Side-chain swaps in a minibinder against a Paenibacillus response regulator receiver protein

The target was a response regulator receiver protein from Paenibacillus.

Target sequence: MEKQQDTILISAPTKAGEAFIRQLLLREIPFAVLANNPAEGERASRLGCKDVIMIDTRDEQTWVLPERPIGKVFLFENSLNLCCRYLRICRTWTSASIYVITNSGNPRLIYRGLGADVVLHTNHDRVDFLIAALLD

Starting binder sequence: DEPFTEKEKKIYFKVIKKQLKIVKNSEEAKIYVKKILKILKKWGKKWYKRMIKWLKKNGKEYLLN

Structure prediction before any mutation:
Amino acid sequence: MEKQQDTILISAPTKAGEAFIRQLLLREIPFAVLANNPAEGERASRLGCKDVIMIDTRDEQTWVLPERPIGKVFLFENSLNLCCRYLRICRTWTSASIYVITNSGNPRLIYRGLGADVVLHTNHDRVDFLIAALLD
Amino acid sequence: DEPFTEKEKKIYFKVIKKQLKIVKNSEEAKIYVKKILKILKKWGKKWYKRMIKWLKKNGKEYLLN
């Protein structure tokens, strides 16, 4: 089937992000993973991810729109700098909702100002609530 | 996870100011300013001082508590 839903895009450098990926794999929900270095790409492959998009977040010339429609984006935040860069990149790739999942004290309004539609603060790695939100 | 470039700091400084002009709830704004000032100190004293100056110039000094 050539007409399909837009690609779900995930950056998951955190344990909560890994748990989310495992849930998507179990449910056979297709997605792609953002990786900003070879080690993160390798980590995604070891989790069982088949679709990894490598991006050099330090070089804006490489921030090229993927050759597919991008849908919802889930950014599991582990640093202010990376999350801000991913927001700037992904906001140009999709008009769909971008979620930031954070367990830090970093200011949520920066993320919203850069285009995050939802910023969820959590202090645990349980992700069942995100799966419910995705499936609605 | 590299430090922000000076170009990026300029971008994010503009975003910070834009969000401060939009936020309506003063308690939310105070929390935001507190967090932003911590970040700006890490960027350098000049960024921290520029935010203080901007807050004063724009009638938002009350956010400093």

Every structure here was computed, and every judgment about binding was drawn from those predictions rather than from measurement.

The first variant combined the binder swaps P3D and K35A and was predicted to be harmful. In the binder's opening loop, P3 had made a backbone hydrogen bond to target R85, whereas D3 made one to target N81. In helix 2, K35 had lain against target G105 and P107 and hydrogen-bonded to the G105 backbone, but alanine reached only P107. That shorter reach may have mattered, though neither swap was tested alone. The starting design remained the parent sequence, the best so far and the base for the next variant.

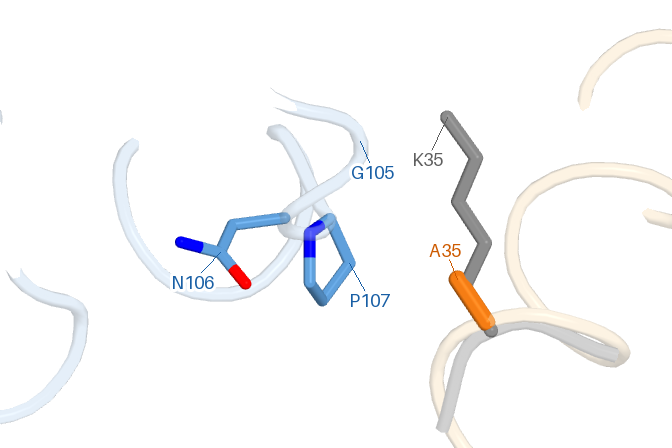
Binder swap K35A near target G105, N106 and P107, with the old side chain gray, the new one orange and target residues blue. Throughout, dashed lines are the polar contacts of just the one model drawn; the discussion ignores those that don't recur across predictions.

F4M, in the opening loop, was predicted to be harmless, leaving the design about level. Phenylalanine had touched target L80, N81, C84 and R85, while methionine touched only N81. The ring's broad contact therefore seemed dispensable, but the swap offered no gain and was not kept.

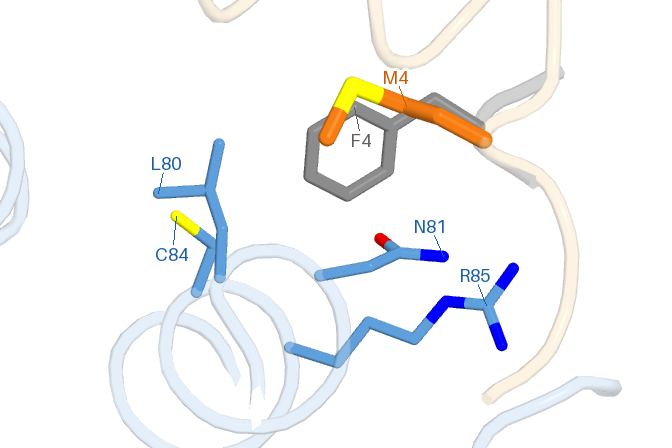
Binder swap F4M beside target L80, N81, C84 and R85.

K9L, in helix 1, was predicted to be very harmful. Neither side chain made lasting contact with the target, and the only interface change was a lost backbone hydrogen bond between binder E2 and target R85. F4M had lost that same bond without penalty, so the contacts did not explain this result.

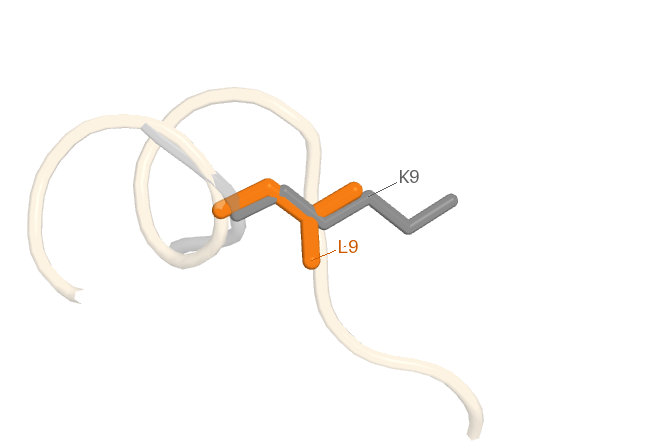
Binder swap K9L, with no target residue near enough to show.

Q19L, further along helix 1, also came out as very harmful in the prediction. Glutamine had rested against target L109 and G113, where a hydrophobic replacement might look reasonable. The variant could not be placed reliably on the target, however, leaving no new contacts to interpret.

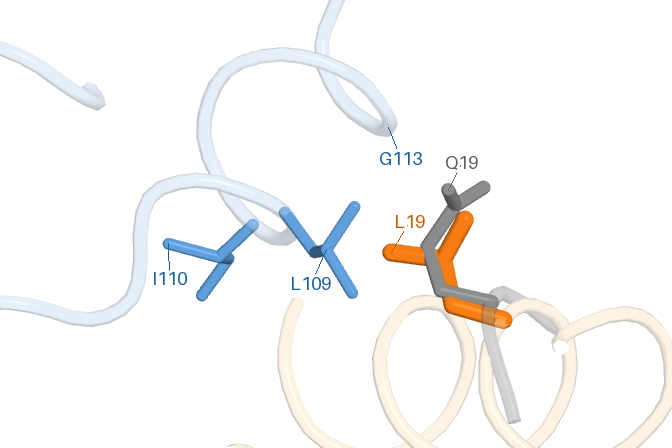
Binder swap Q19L with target L109, I110 and G113.

F4I was predicted to be helpful. Like methionine, isoleucine kept only target N81 from among the ring's partners, so direct packing did not account for the gain. Nearby, binder E2 left target R58 and lost its backbone bond to R85, but gained hydrogen bonds to target N36 and T57 and packed against R85. A beta-branched side chain restricts the backbone and may have settled the loop differently than phenylalanine or methionine did. F4I entered the parent sequence.

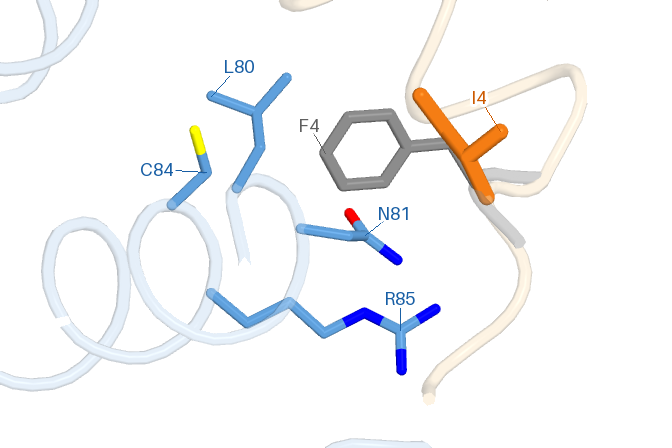
Binder swap F4I next to target L80, N81, C84 and R85.

Pairing E2H with T5Y in the same loop was predicted to be very harmful. Histidine kept the backbone bond to target N81 and touched L82, but gave up glutamate's salt bridge to target R85 and its hydrogen bonds to N36 and T57. Binder T5 had only grazed R85, while tyrosine leaned on target R58. Removing an acid from this arginine-rich patch was a plausible cause, although the tyrosine could have contributed.

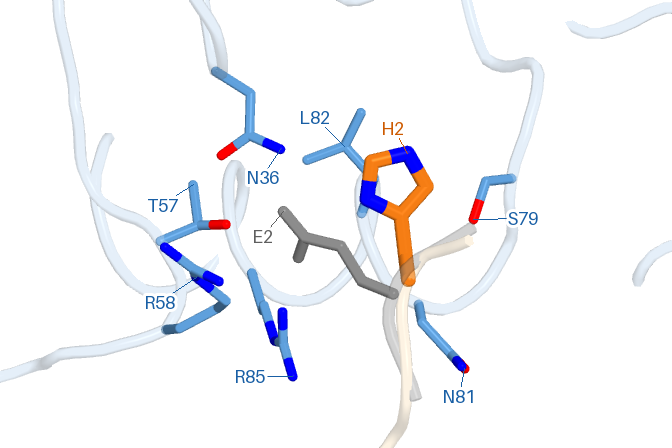
Binder swap E2H among target N36, T57, R58, N81, L82 and R85.

V23L with K24P, in the loop after helix 1, was predicted to be harmful. Valine's faint contact with target L109 disappeared with leucine, and binder position 24 had no stable partner before or after. Such a small interface change explained little, though proline may have strained the turn between the helices.

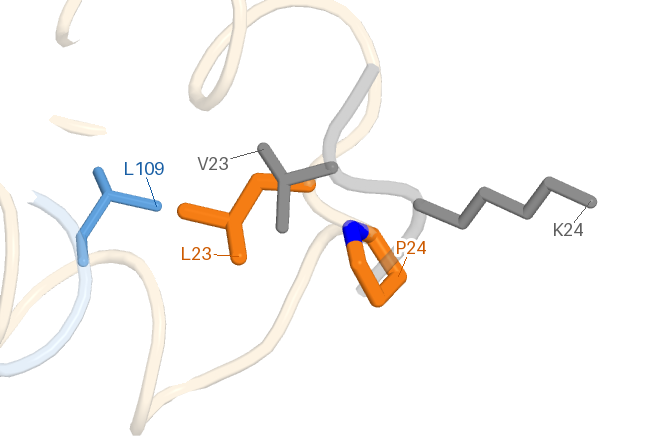
Binder swaps V23L and K24P near target L109.

Q19L was then tried in the parent sequence carrying I4, and was again predicted to be very harmful. This time leucine occupied glutamine's place against target L109 and G113, while binder Y32 lost contact with target P107. The contacts did not clearly account for so large a drop, but they showed that keeping the same neighbors did not make two side chains equivalent.

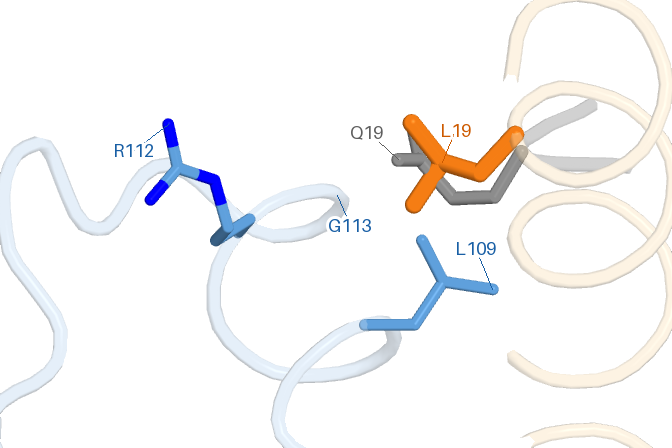
Binder swap Q19L alongside target L109, R112 and G113.

For E28W, in helix 2, the predicted effect was very harmful. Glutamate had touched target L109, and with tryptophan no dependable binding arrangement emerged. The ring may have been too bulky, or the negative charge may have been useful near target R108.

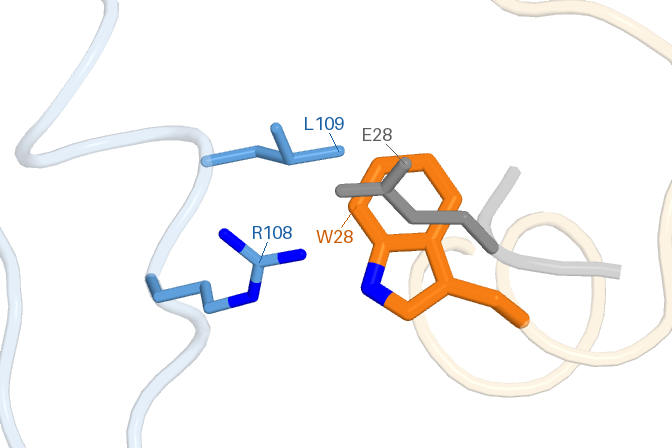
Binder swap E28W, overlaid on the parent sequence's pose, with target R108 and L109.

E2N together with V15E was predicted to be strongly harmful. Asparagine touched target R58 and made a backbone bond to R85, but lacked glutamate's salt bridge and its bonds to target N36, T57 and N81. Binder D1 picked up a salt bridge to R85 without rescuing the variant. In helix 1, V15 had covered target G113 and L114, whereas glutamate kept only G113. Either losing the loop's charge or placing a charge on a nonpolar patch could have been responsible.

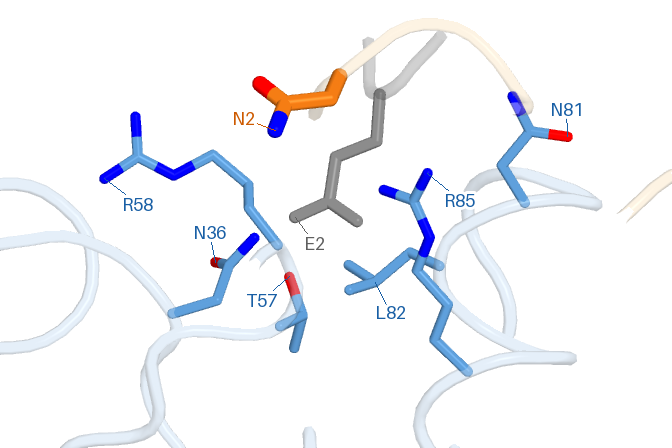
Binder swap E2N amid target N36, T57, R58, N81, L82 and R85.

Y12W, in helix 1, was predicted to be very harmful. Tyrosine had spanned two target helices, touching C84 and R88 on one and I110 and L114 on the other, and had hydrogen-bonded to R88. Tryptophan touched only target L80 and C84. The larger, differently shaped ring apparently could not bridge the site in the same way.

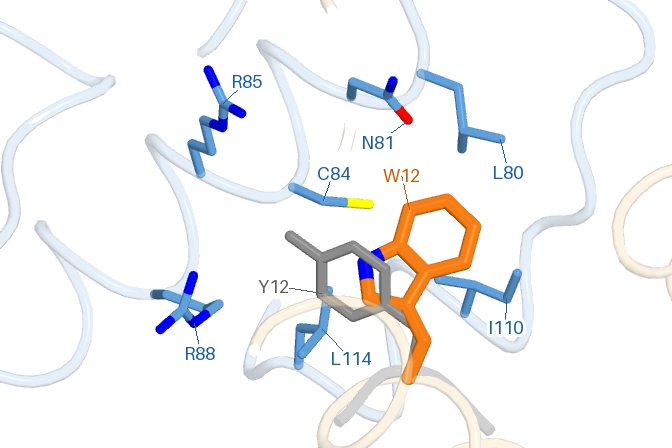
Binder swap Y12W facing target L80, C84, R88, I110 and L114.

The charge reversal E8R, also in helix 1, was computed to be very harmful. Glutamate had formed salt bridges with target R85 and R88, despite lying close to the like-charged target E60. The arginine variant had no trustworthy placement, probably because attraction to those arginines had become repulsion.

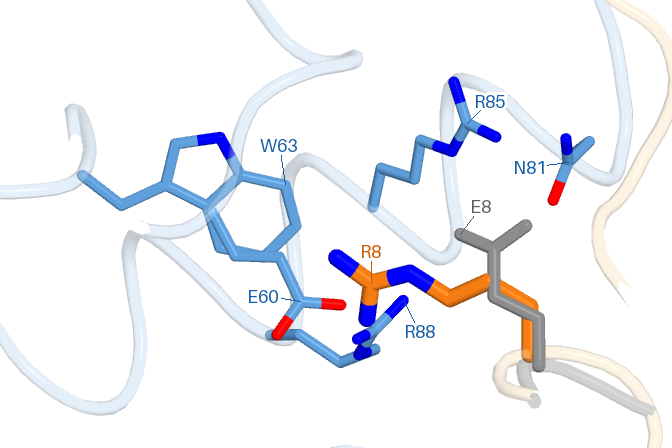
Binder swap E8R, superimposed on the parent sequence's pose, with target E60, W63, N81, R85 and R88.

E8L was likewise predicted to be very harmful, and its position on the target was also uncertain. Leucine added no positive charge, but could not replace the salt bridges to target R85 and R88. Simply losing the acid thus seemed enough to upset the modelled interface.

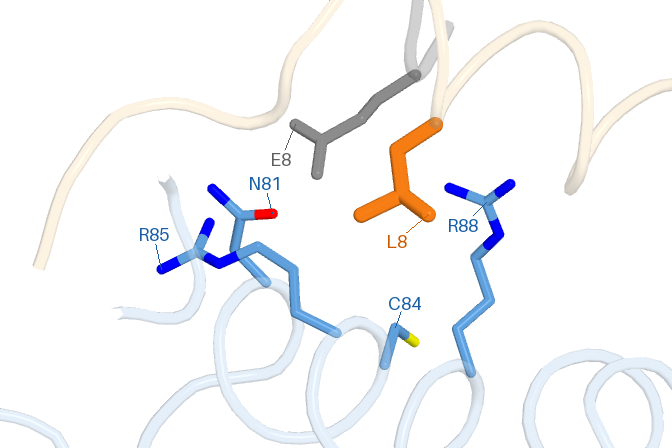
Binder swap E8L near target N81, C84, R85 and R88.

With Q19W, the prediction was again very harmful. Tryptophan stayed against target L109 but lost glutamine's contact with G113. Taken with the leucine results, this suggested that the position suited a slender, polar side chain better than a branched or bulky hydrophobic one.

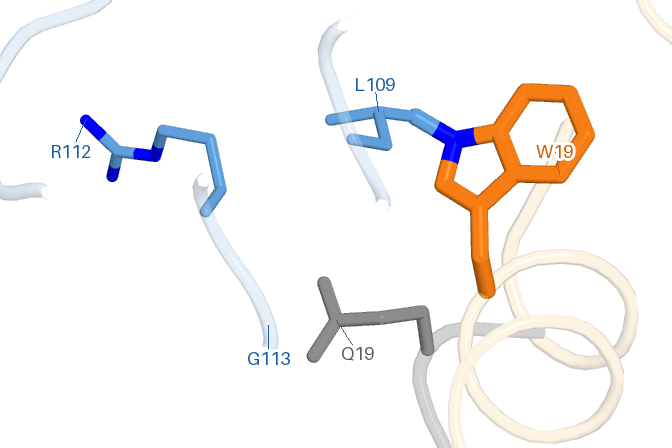
Binder swap Q19W beside target L109, R112 and G113.

The variant with E2Y and I39K was predicted to be very harmful. Tyrosine hydrogen-bonded to target N36 and E40, but lost the bond to T57 and the salt bridge to R85. In helix 2, lysine retained isoleucine's contacts with target L80 and P107 and added a hydrogen bond to N106. Binder Y12 also moved its hydrogen bond from target R88 to N81. The new bonds may not have repaid the missing acid or the charge placed beside nonpolar residues, and the two effects could not be separated.

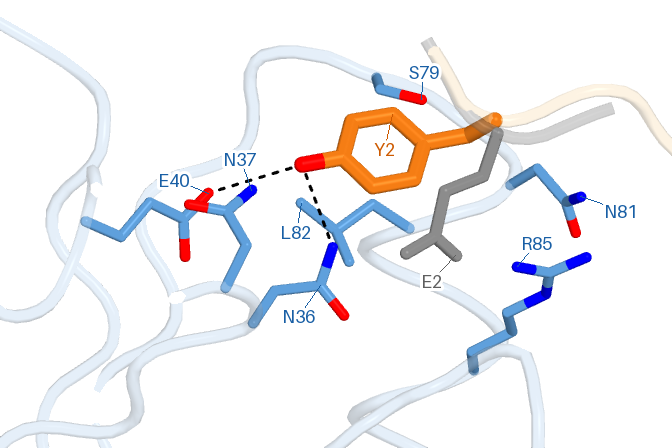
Binder swap E2Y among target N36, E40, N81, L82 and R85.

Y32Q, in helix 2, was predicted to be helpful. Glutamine preserved tyrosine's packing against target P107 and L109 and added hydrogen bonds to the backbone of target R108 and L109. Those residues begin a helix, where backbone groups often lack partners, so an amide plausibly suited the spot. Binder I36 also gained contact with L109. Binder E2 lost its bonds to target N36 and T57, suggesting that these were not essential. Y32Q joined F4I in the parent sequence.

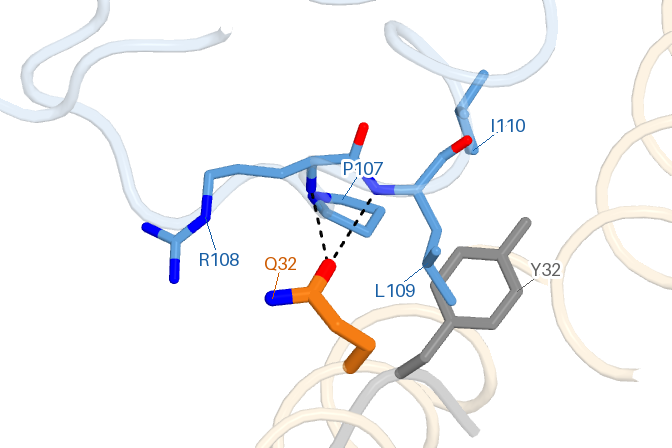
Binder swap Y32Q against target P107, R108, L109 and I110.

E8D combined with I39L was predicted to be helpful. The shorter aspartate kept the salt bridges to target R85 and R88, added a hydrogen bond to N81 and no longer sat close to target E60. Leucine touched target L80 and P107 just as isoleucine had. Elsewhere, binder E2 regained its bond to target T57, while binder Y12 lost contact with target R88. Better placement of the negative charge was an attractive explanation, but neither swap was isolated, and both were carried forward.

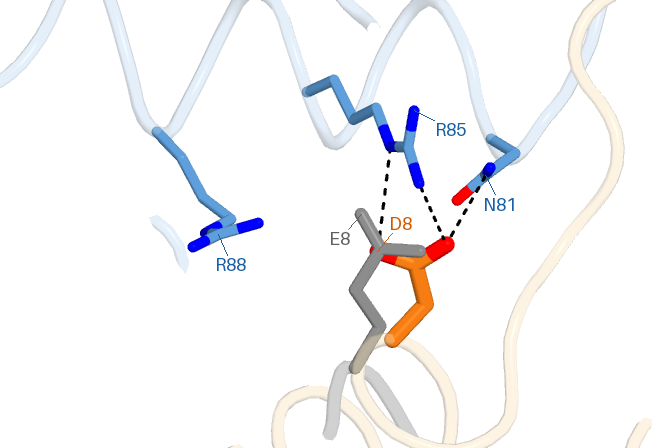
Binder swap E8D with target N81, R85 and R88.

The best design overall carried F4I, E8D, Y32Q and I39L. It was predicted to be far better than the start, and its interface was modelled with confidence.

Final binder sequence: DEPITEKDKKIYFKVIKKQLKIVKNSEEAKIQVKKILKLLKKWGKKWYKRMIKWLKKNGKEYLLN

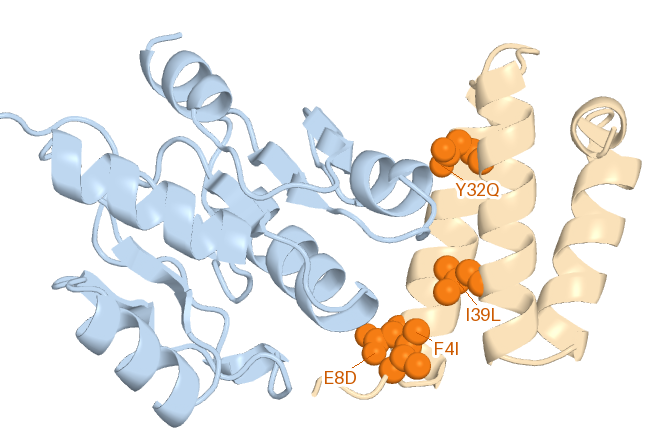
The whole final complex, with the target pale blue, the binder pale orange and side chains that differ from the start as orange spheres.

Overall, the predictions favored a binder that met this target's arginines with acids. The clearest case was binder position 8, facing target R85 and R88, where aspartate or glutamate worked and leucine or arginine did not. In the final model, binder E2 also paired with target R58 and R85, and binder E28 with target R108, although E2 was only ever changed alongside another residue. Binder K7 supplied the opposite pairing with target E60, which went untested.

On the less polar surface, the predictions favored fit over bulk: tyrosine at binder position 12 spanning target C84 and L114, isoleucine at 4 beside target N81, and glutamine at 19 against target L109 and G113. Glutamine was also preferred at 32, where it could bond to the target backbone at R108. Aliphatic residues at binder positions 15 and 39 appeared to suit target L114 and the L80 and P107 patch, respectively, on the weaker evidence of paired swaps. The changes to avoid were removing the interface acids, putting tryptophan at binder positions 12, 19 or 28, making position 19 hydrophobic, and possibly adding charge at 15 or 39 or proline at 24. The predictions also favored keeping binder K9, so a lack of target contact did not make a residue free to change.